# Fitting a nanobody to a Microvirga dehydrogenase

This site on a dehydrogenase from Microvirga poses a mixed chemical problem. A tryptophan and a proline-rich loop offer nonpolar surface, but they lie among charged and polar side chains. A binder must cover the greasy parts without stripping water from polar groups and leaving them unpartnered.

Nothing here comes from an assay: both the structures and the effects on binding are computed.

Target: MSRFNAMQAEACYDQIEQDIIRAYVQLALTPDHADGSRTIRLAQFGAVEVRLSEAPLEDTPPTVPPFWVEIYSYESDSIVDSCGCFEFDEDELSAAVELVIEAQQGQLLH

Starting nanobody: QVQLQESGGGLVQPGGSLRLSCAASGFTVSDYGMSWVRQAPGEGREWVSSITPARGSTYYADSVKGRFTIARDNVKNTLYLLMDSLKSDDTAVYYCAKGASGGFPFANYDYWGQGTQVTVSS

The predicted pose of the binder on its target:
């Protein structure tokens, strides 16, 4: 299990990274919610759903990231963790991928 | 029952420092976005700073960046705002606000404290 997970973790990292980049590009084509935000689903792992959201432009302070990778829990009906991104530069993208990996691993151990 | 109680405000000279506290009950502060929002006399509410659930990333309005620090103590279930290099423009009532479950940390507050007055005057 751990050796298999290590091999898949590297391939999983690259796939998650590409999924985030793809979702970021597609988000521009996604209709706004009533509040002006936009959301698309990235993945689902057991009881959690990974989302990419864009905060409403009008309501977002310029020092706050407009894009958020979010971990939504069906059990608590809430966002239980998140990672804000301005432009998904290397550091932001890496942090976002780690968040998704942590969510996935948390559901495997449950 | 969710409650937020601010304290630590007061009168301070320009260049001084204060630490505001927000004691929370009825929920765990690390499970939600938490924010400080201020309101000067005759003005609308101005977002000051936020901290995200779980990992605790911090964000600041341009007007306070470099001078204010948001922090939380999960053992005491308390949110803080450490304020340095205070200016007269910082005079306001400071509110602690709890983010809603599905909202962004800088908006969508479902509970507010009563506020604590900060006055910066020589």
């Amino acid at each position: 299990m751990s050796r298999f997970n290590a091999m898949q973790a590297e391939a999983c990292y690259d796939q998650i990274e590409q999924d985030i980049i793809r979702a970021y590009v597609q988000l521009a084509l996604t209709p706004d919610h009533a509040d002006g935000s936009r959301t698309i689903r990235l993945a689902q792992f057991g009881a959690v759903e990974v989302r990419l959201s864009e905060a409403p432009l009008e309501d977002t302070p310029p020092t706050v990231p407009p894009f958020w990778v979010e971990i939504y829990s069906y059990e608590s009906d809430s966002i239980v963790d998140s990672c804000g991104c301005f432009e998904f530069d290397e550091d932001e993208l890496s942090a976002a991928v780690e968040l998704v990996i942590e969510a996935q691993q948390g559901q495997l151990l449950h | 029952q969710v409650q937020l109680q601010e304290s630590g405000g007061g009168l301070v000279q320009p260049g001084g420092s204060l630490r505001l506290s927000c004691a929370a009950s009825g929920f765990t502060v690390s499970d939600y976005g938490m924010s400080w929002v201020r309101q000067a006399p005759g003005e609308g509410r101005e977002w000051v700073s936020s901290i995200t659930p779980a990992r605790g990333s911090t964000y600041y309005a341009d007007s306070v960046k470099g001078r204010f620090t948001i922090a939380r103590d999960n053992v005491k279930n308390t949110l803080y705002l450490l304020m340095d290099s205070l200016k007269s423009d910082d005079t306001a009532v400071y509110y602690c606000a709890k983010g809603a479950s599905g909202g962004f940390p800088f908006a969508n507050y479902d509970y507010w404290g009563q506020g604590t007055q900060v006055t910066v005057s020589s």

Numbering runs sequentially along each chain, without an antibody scheme. Each variant adds one mutation to the running best, initially the starting nanobody.

## Tyrosine in place of Phe104

The binder's Phe104, in CDR3, rests against target Ser37, Ser53, Ala55, Pro56 and Trp68. What consequence does tyrosine here have for binding?

Prediction: Binding becomes weaker. Of those partners, only Ala55 and Trp68 remain, while binder Tyr59 and Phe106 lose target Val64 and Pro61, respectively. The added hydroxyl may unseat the ring.

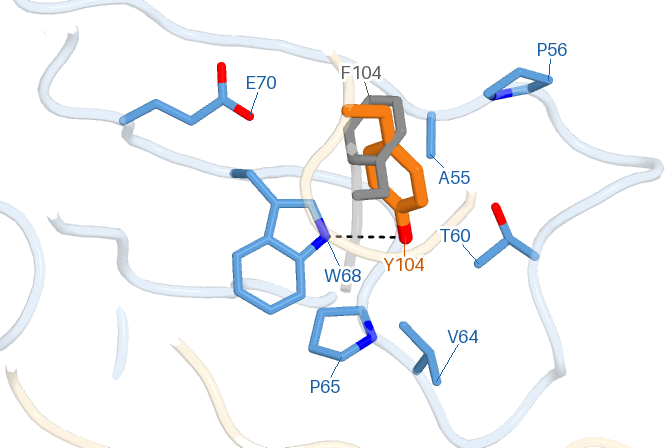
Tyrosine (orange) in place of Phe104 (gray), with target residues including Ala55 and Trp68 (blue). These views use one predicted model apiece and draw its polar contacts as dashes; only those that persist from model to model count as bonds in the text.

## Leucine in place of Tyr59

In CDR2, Tyr59 lies against target Val64, Pro65 and Trp68. How does leucine alter recognition of the target?

Prediction: Recognition worsens. Leucine keeps Val64 and Trp68 but loses Pro65, probably because it covers less surface than a flat ring.

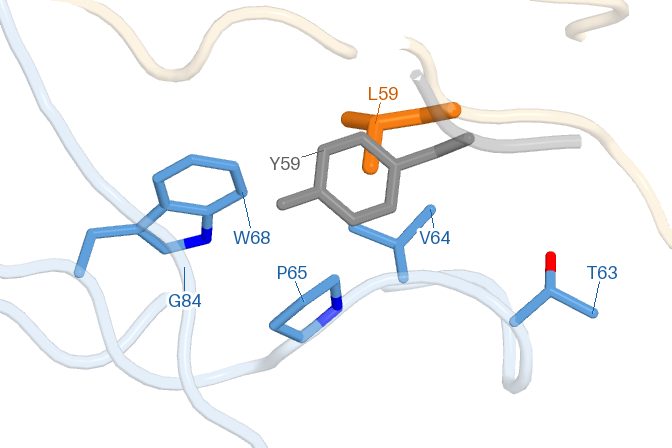
Leucine in place of Tyr59, with target Val64, Pro65 and Trp68.

## Tryptophan in place of Phe104

Tryptophan enlarges the binder ring that meets target Ala55, Pro56 and Trp68. Is this variant a poorer binder than the running best?

Prediction: Yes, a poorer one. Its placement on the target is uncertain, so crowding is only a possible explanation.

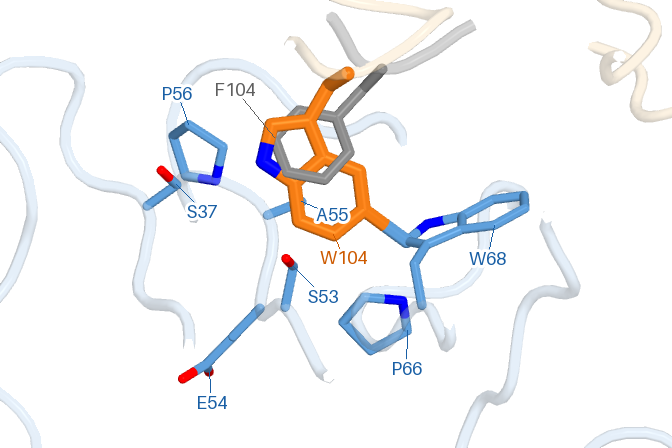
Tryptophan in place of Phe104, with target Ala55, Pro56 and Trp68.

## Histidine in place of Phe104

Histidine offers that same target patch a smaller, more polar ring. How does this mutation rate?

Prediction: Very harmful, most likely. No reliable bound arrangement emerges. Burying the ring nitrogens without partners may be costly.

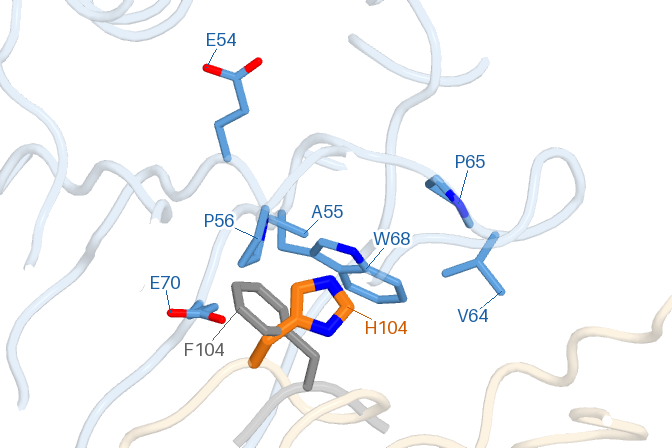
Histidine in place of Phe104, with target Ala55, Pro56 and Trp68.

## Tyrosine in place of Ser101

Ser101 in CDR3 touches target Ser78 and shares a backbone-to-backbone hydrogen bond with target Ile79. What does tyrosine do to binding?

Prediction: Binding weakens. Tyrosine contacts target Asp77 and Ser78, but the hydrogen bond disappears. Elsewhere, binder Phe104 gains target Glu54, and binder Tyr59 loses target Val64. The bulky ring may pull the backbones apart.

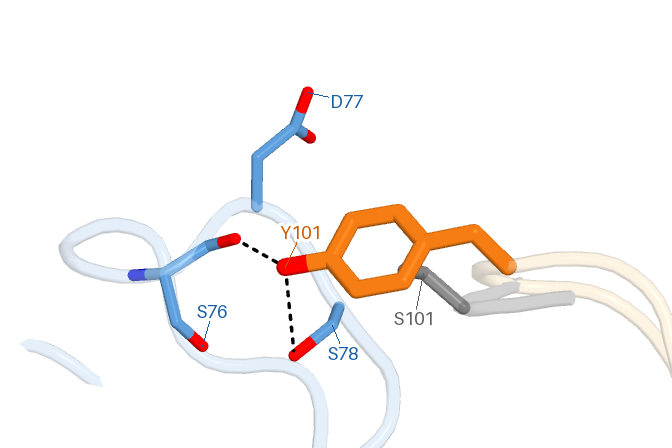
Tyrosine in place of Ser101, with target Asp77 and Ser78.

## Leucine in place of Asp31

Asp31 in CDR1 only grazes target Ile79. How does leucine affect recognition?

Prediction: Recognition is essentially unchanged, and the mutation is not kept. Leucine finds no lasting partner, suggesting a peripheral position. Binder Tyr59 loses target Val64 here too, apparently at little cost.

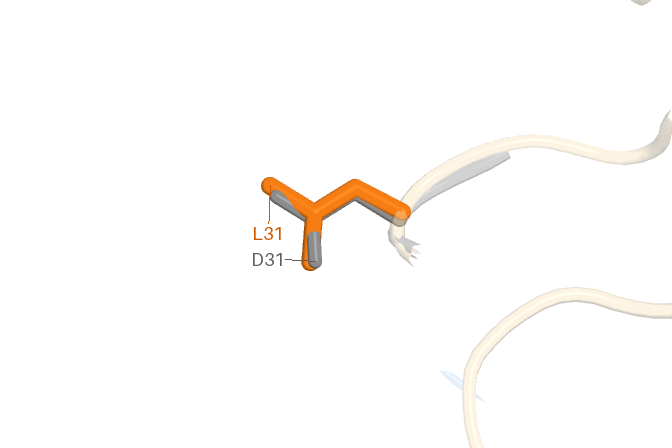
Leucine in place of Asp31, with no target residue near enough to draw.

## Serine in place of Arg55

Arg55 in CDR2 forms salt bridges with target Asp81 and Glu102 and leans on target Leu99. Does serine make a poorer binder?

Prediction: Yes, a far poorer one. The complex cannot be modelled reliably, but a short, neutral side chain presumably forfeits both bridges.

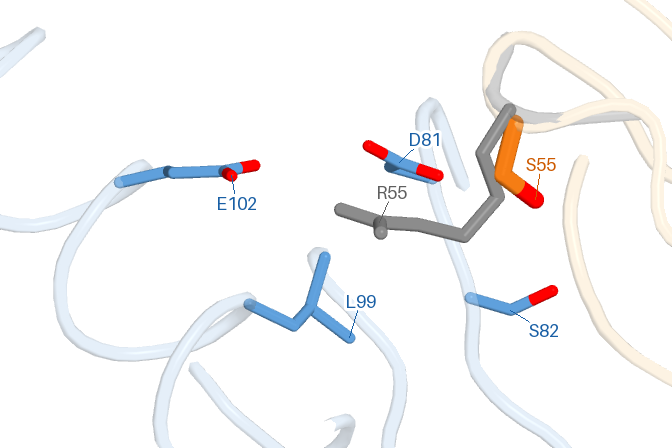
Serine in place of Arg55, overlaid on the earlier pose, with target Asp81 and Glu102.

## Valine in place of Tyr59

Valine puts a short, branched side chain where the binder's ring spans target Val64, Pro65 and Trp68. How does it rate?

Prediction: Most likely very harmful. The variant has no dependable placement; valine may be too short to cover this surface.

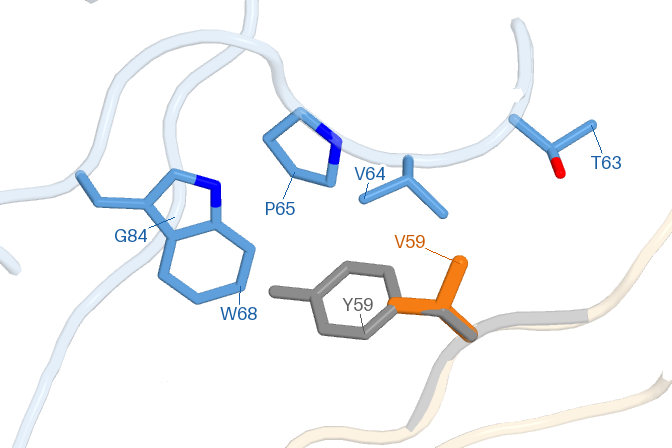
Valine in place of Tyr59, overlaid on the earlier pose, with target Val64, Pro65 and Trp68.

## Lysine in place of Tyr59

Lysine presents those same three target residues with a flexible, charged chain. What follows for binding?

Prediction: Binding becomes much weaker. The bound geometry is unclear, though a charge probably suits this nonpolar patch poorly.

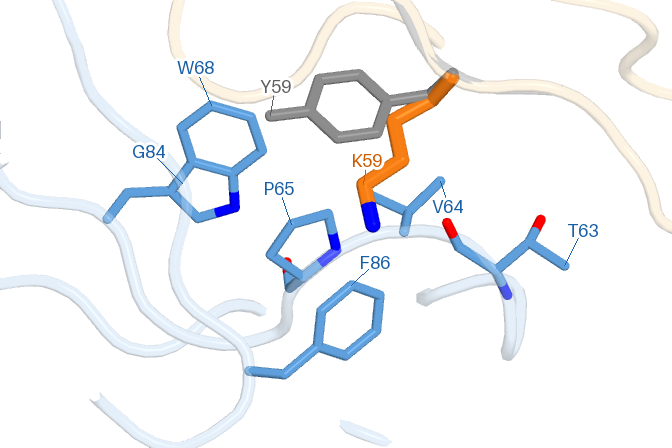
Lysine in place of Tyr59, overlaid on the earlier pose, with target Val64, Pro65 and Trp68.

## Asparagine in place of Gly102

Gly102 in CDR3 just brushes target Ile79. How does asparagine alter recognition?

Prediction: Recognition improves, and this variant becomes the running best. Asparagine hydrogen-bonds to target Arg51 and rests against target Tyr72. These additions probably outweigh binder Tyr59's lost contact with target Val64.

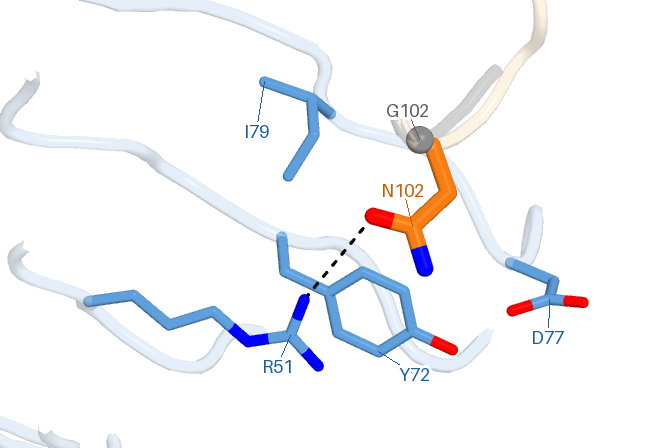
Asparagine in place of Gly102, with target Arg51 and Tyr72.

## Phenylalanine in place of Pro105

Pro105 in CDR3 sits against target Trp68. Is the phenylalanine variant a poorer binder than the running best?

Prediction: No, it is better, and the mutation is carried forward. The partner is still Trp68, so contacts alone do not explain the gain. Broader aromatic packing or a freer backbone may help.

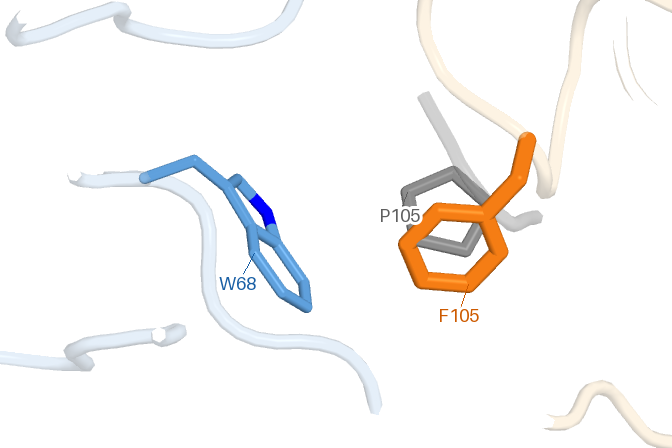
Phenylalanine in place of Pro105, with target Trp68.

## Methionine in place of Tyr32

Tyr32 in CDR1 makes only glancing contact with target Ser78. How does methionine rate?

Prediction: Beneficial, most likely, and it joins the running best. Methionine has no consistent target partner, leaving the improvement unexplained.

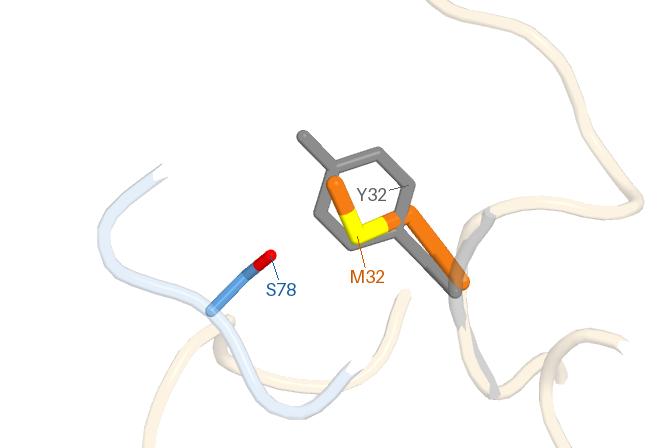
Methionine in place of Tyr32, with target Ser78.

## Histidine in place of Arg55

The binder's Arg55 still bridges target Asp81 and Glu102. What consequence does histidine have?

Prediction: Binding becomes far weaker. Histidine scarcely reaches either acid. Being shorter and mostly neutral, it probably lacks both the length and the charge to pair with them.

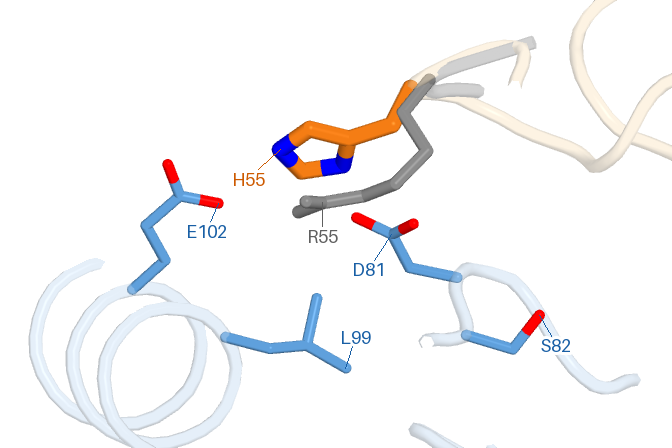
Histidine in place of Arg55, with target Asp81 and Glu102.

## Alanine in place of Tyr59

In the running best, Tyr59 again touches target Val64 as well as Pro65 and Trp68. How does alanine change recognition?

Prediction: Recognition worsens sharply. No trustworthy complex emerges, but a methyl group presumably replaces little of the ring's packing.

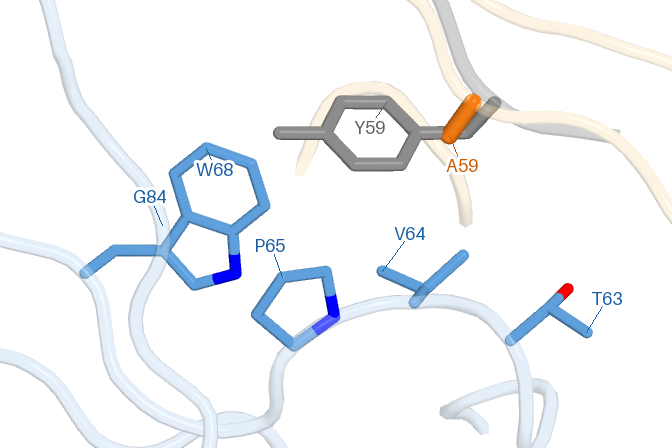
Alanine in place of Tyr59, with target Val64, Pro65 and Trp68.

## Methionine in place of Asn102

The binder's Asn102 hydrogen-bonds to target Arg51 and contacts target Tyr72. Does methionine make a poorer binder?

Prediction: Yes, by a wide margin. Contact with Tyr72 survives, but the hydrogen bond goes, and binder Phe104 loses target Glu54. The polar amide seems to matter more than simply filling space.

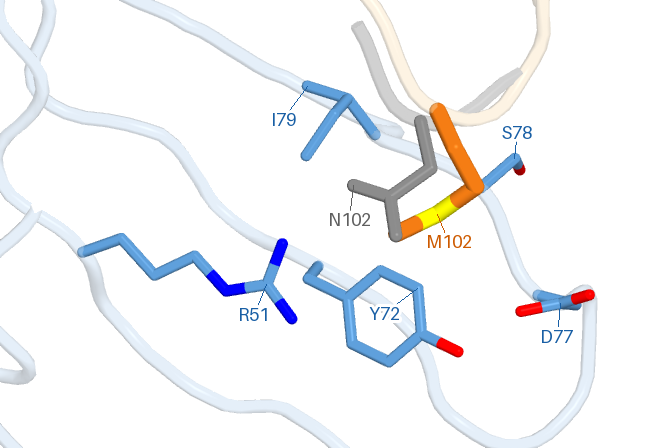
Methionine in place of Asn102, with target Arg51 and Tyr72.

## Serine in place of Phe104

The binder's Phe104 now meets target Ser37, Ser53, Glu54, Ala55, Pro56 and Trp68. How does serine rate?

Prediction: Very harmful, most likely. Only a faint contact with Ala55 remains, suggesting that serine leaves the ring's space unfilled.

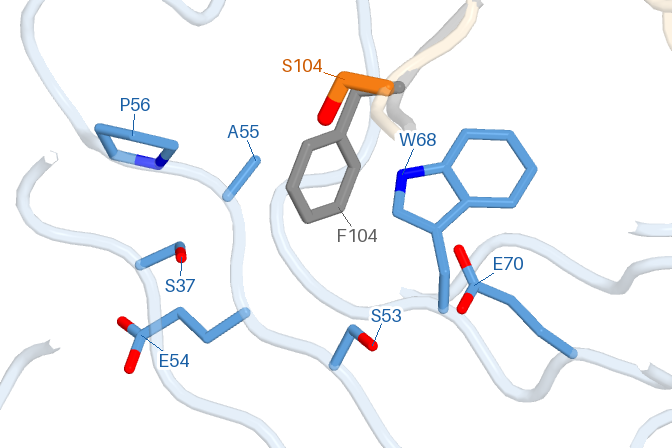
Serine in place of Phe104, with target Ala55, Pro56 and Trp68.

## Methionine in place of Gly103

Gly103 in CDR3 lightly touches target Glu70. What does methionine do to binding?

Prediction: Binding becomes weaker. Methionine merely grazes target Asp35, so the contacts explain little. The loop may need glycine's flexibility.

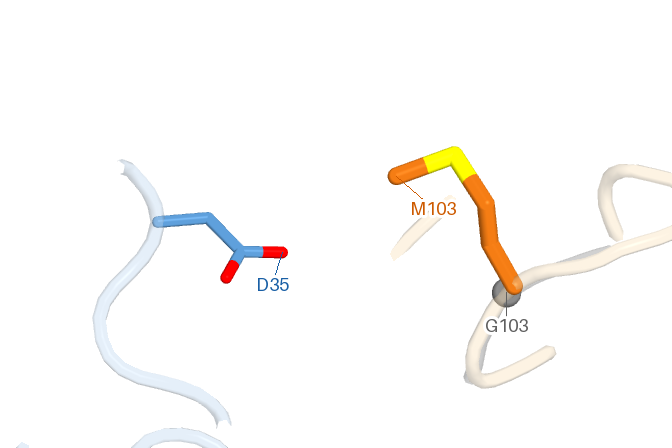
Methionine in place of Gly103, with target Asp35.

## What this target wants from a binder

The best design overall carries methionine in place of Tyr32, asparagine in place of Gly102 and phenylalanine in place of Pro105. It is predicted to bind far better than the start, with a confidently modelled interface.

Final nanobody: QVQLQESGGGLVQPGGSLRLSCAASGFTVSDMGMSWVRQAPGEGREWVSSITPARGSTYYADSVKGRFTIARDNVKNTLYLLMDSLKSDDTAVYYCAKGASNGFFFANYDYWGQGTQVTVSS

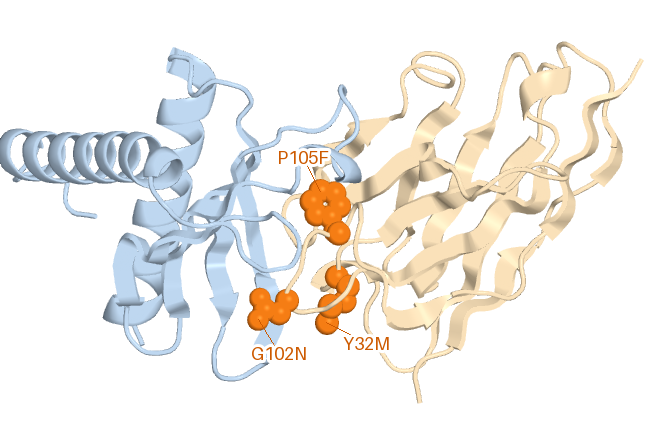
The final complex, with the target pale blue, the binder pale orange and side chains that differ from the start as orange spheres.

The predictions favor aromatic side chains around target Trp68 and the neighboring proline-rich loop. On the binder, that means phenylalanine at 104 and 105 and tyrosine at 59. Binder Trp47 and Phe106 also cover this region, though no variant tests them.

For the polar part of the site, they favor specific partners: binder Arg55 for target Asp81 and Glu102, binder Asn102 for target Arg51, and a small binder Ser101 whose backbone pairs with target Ile79. Binder Met32 and Gly103 are also preferred, for less clear reasons.

They argue against shrinking or charging the binder's side chain at 59, resizing or adding polarity to the ring at 104, removing the charge at 55 or the amide at 102, and adding bulk at 101 or 103.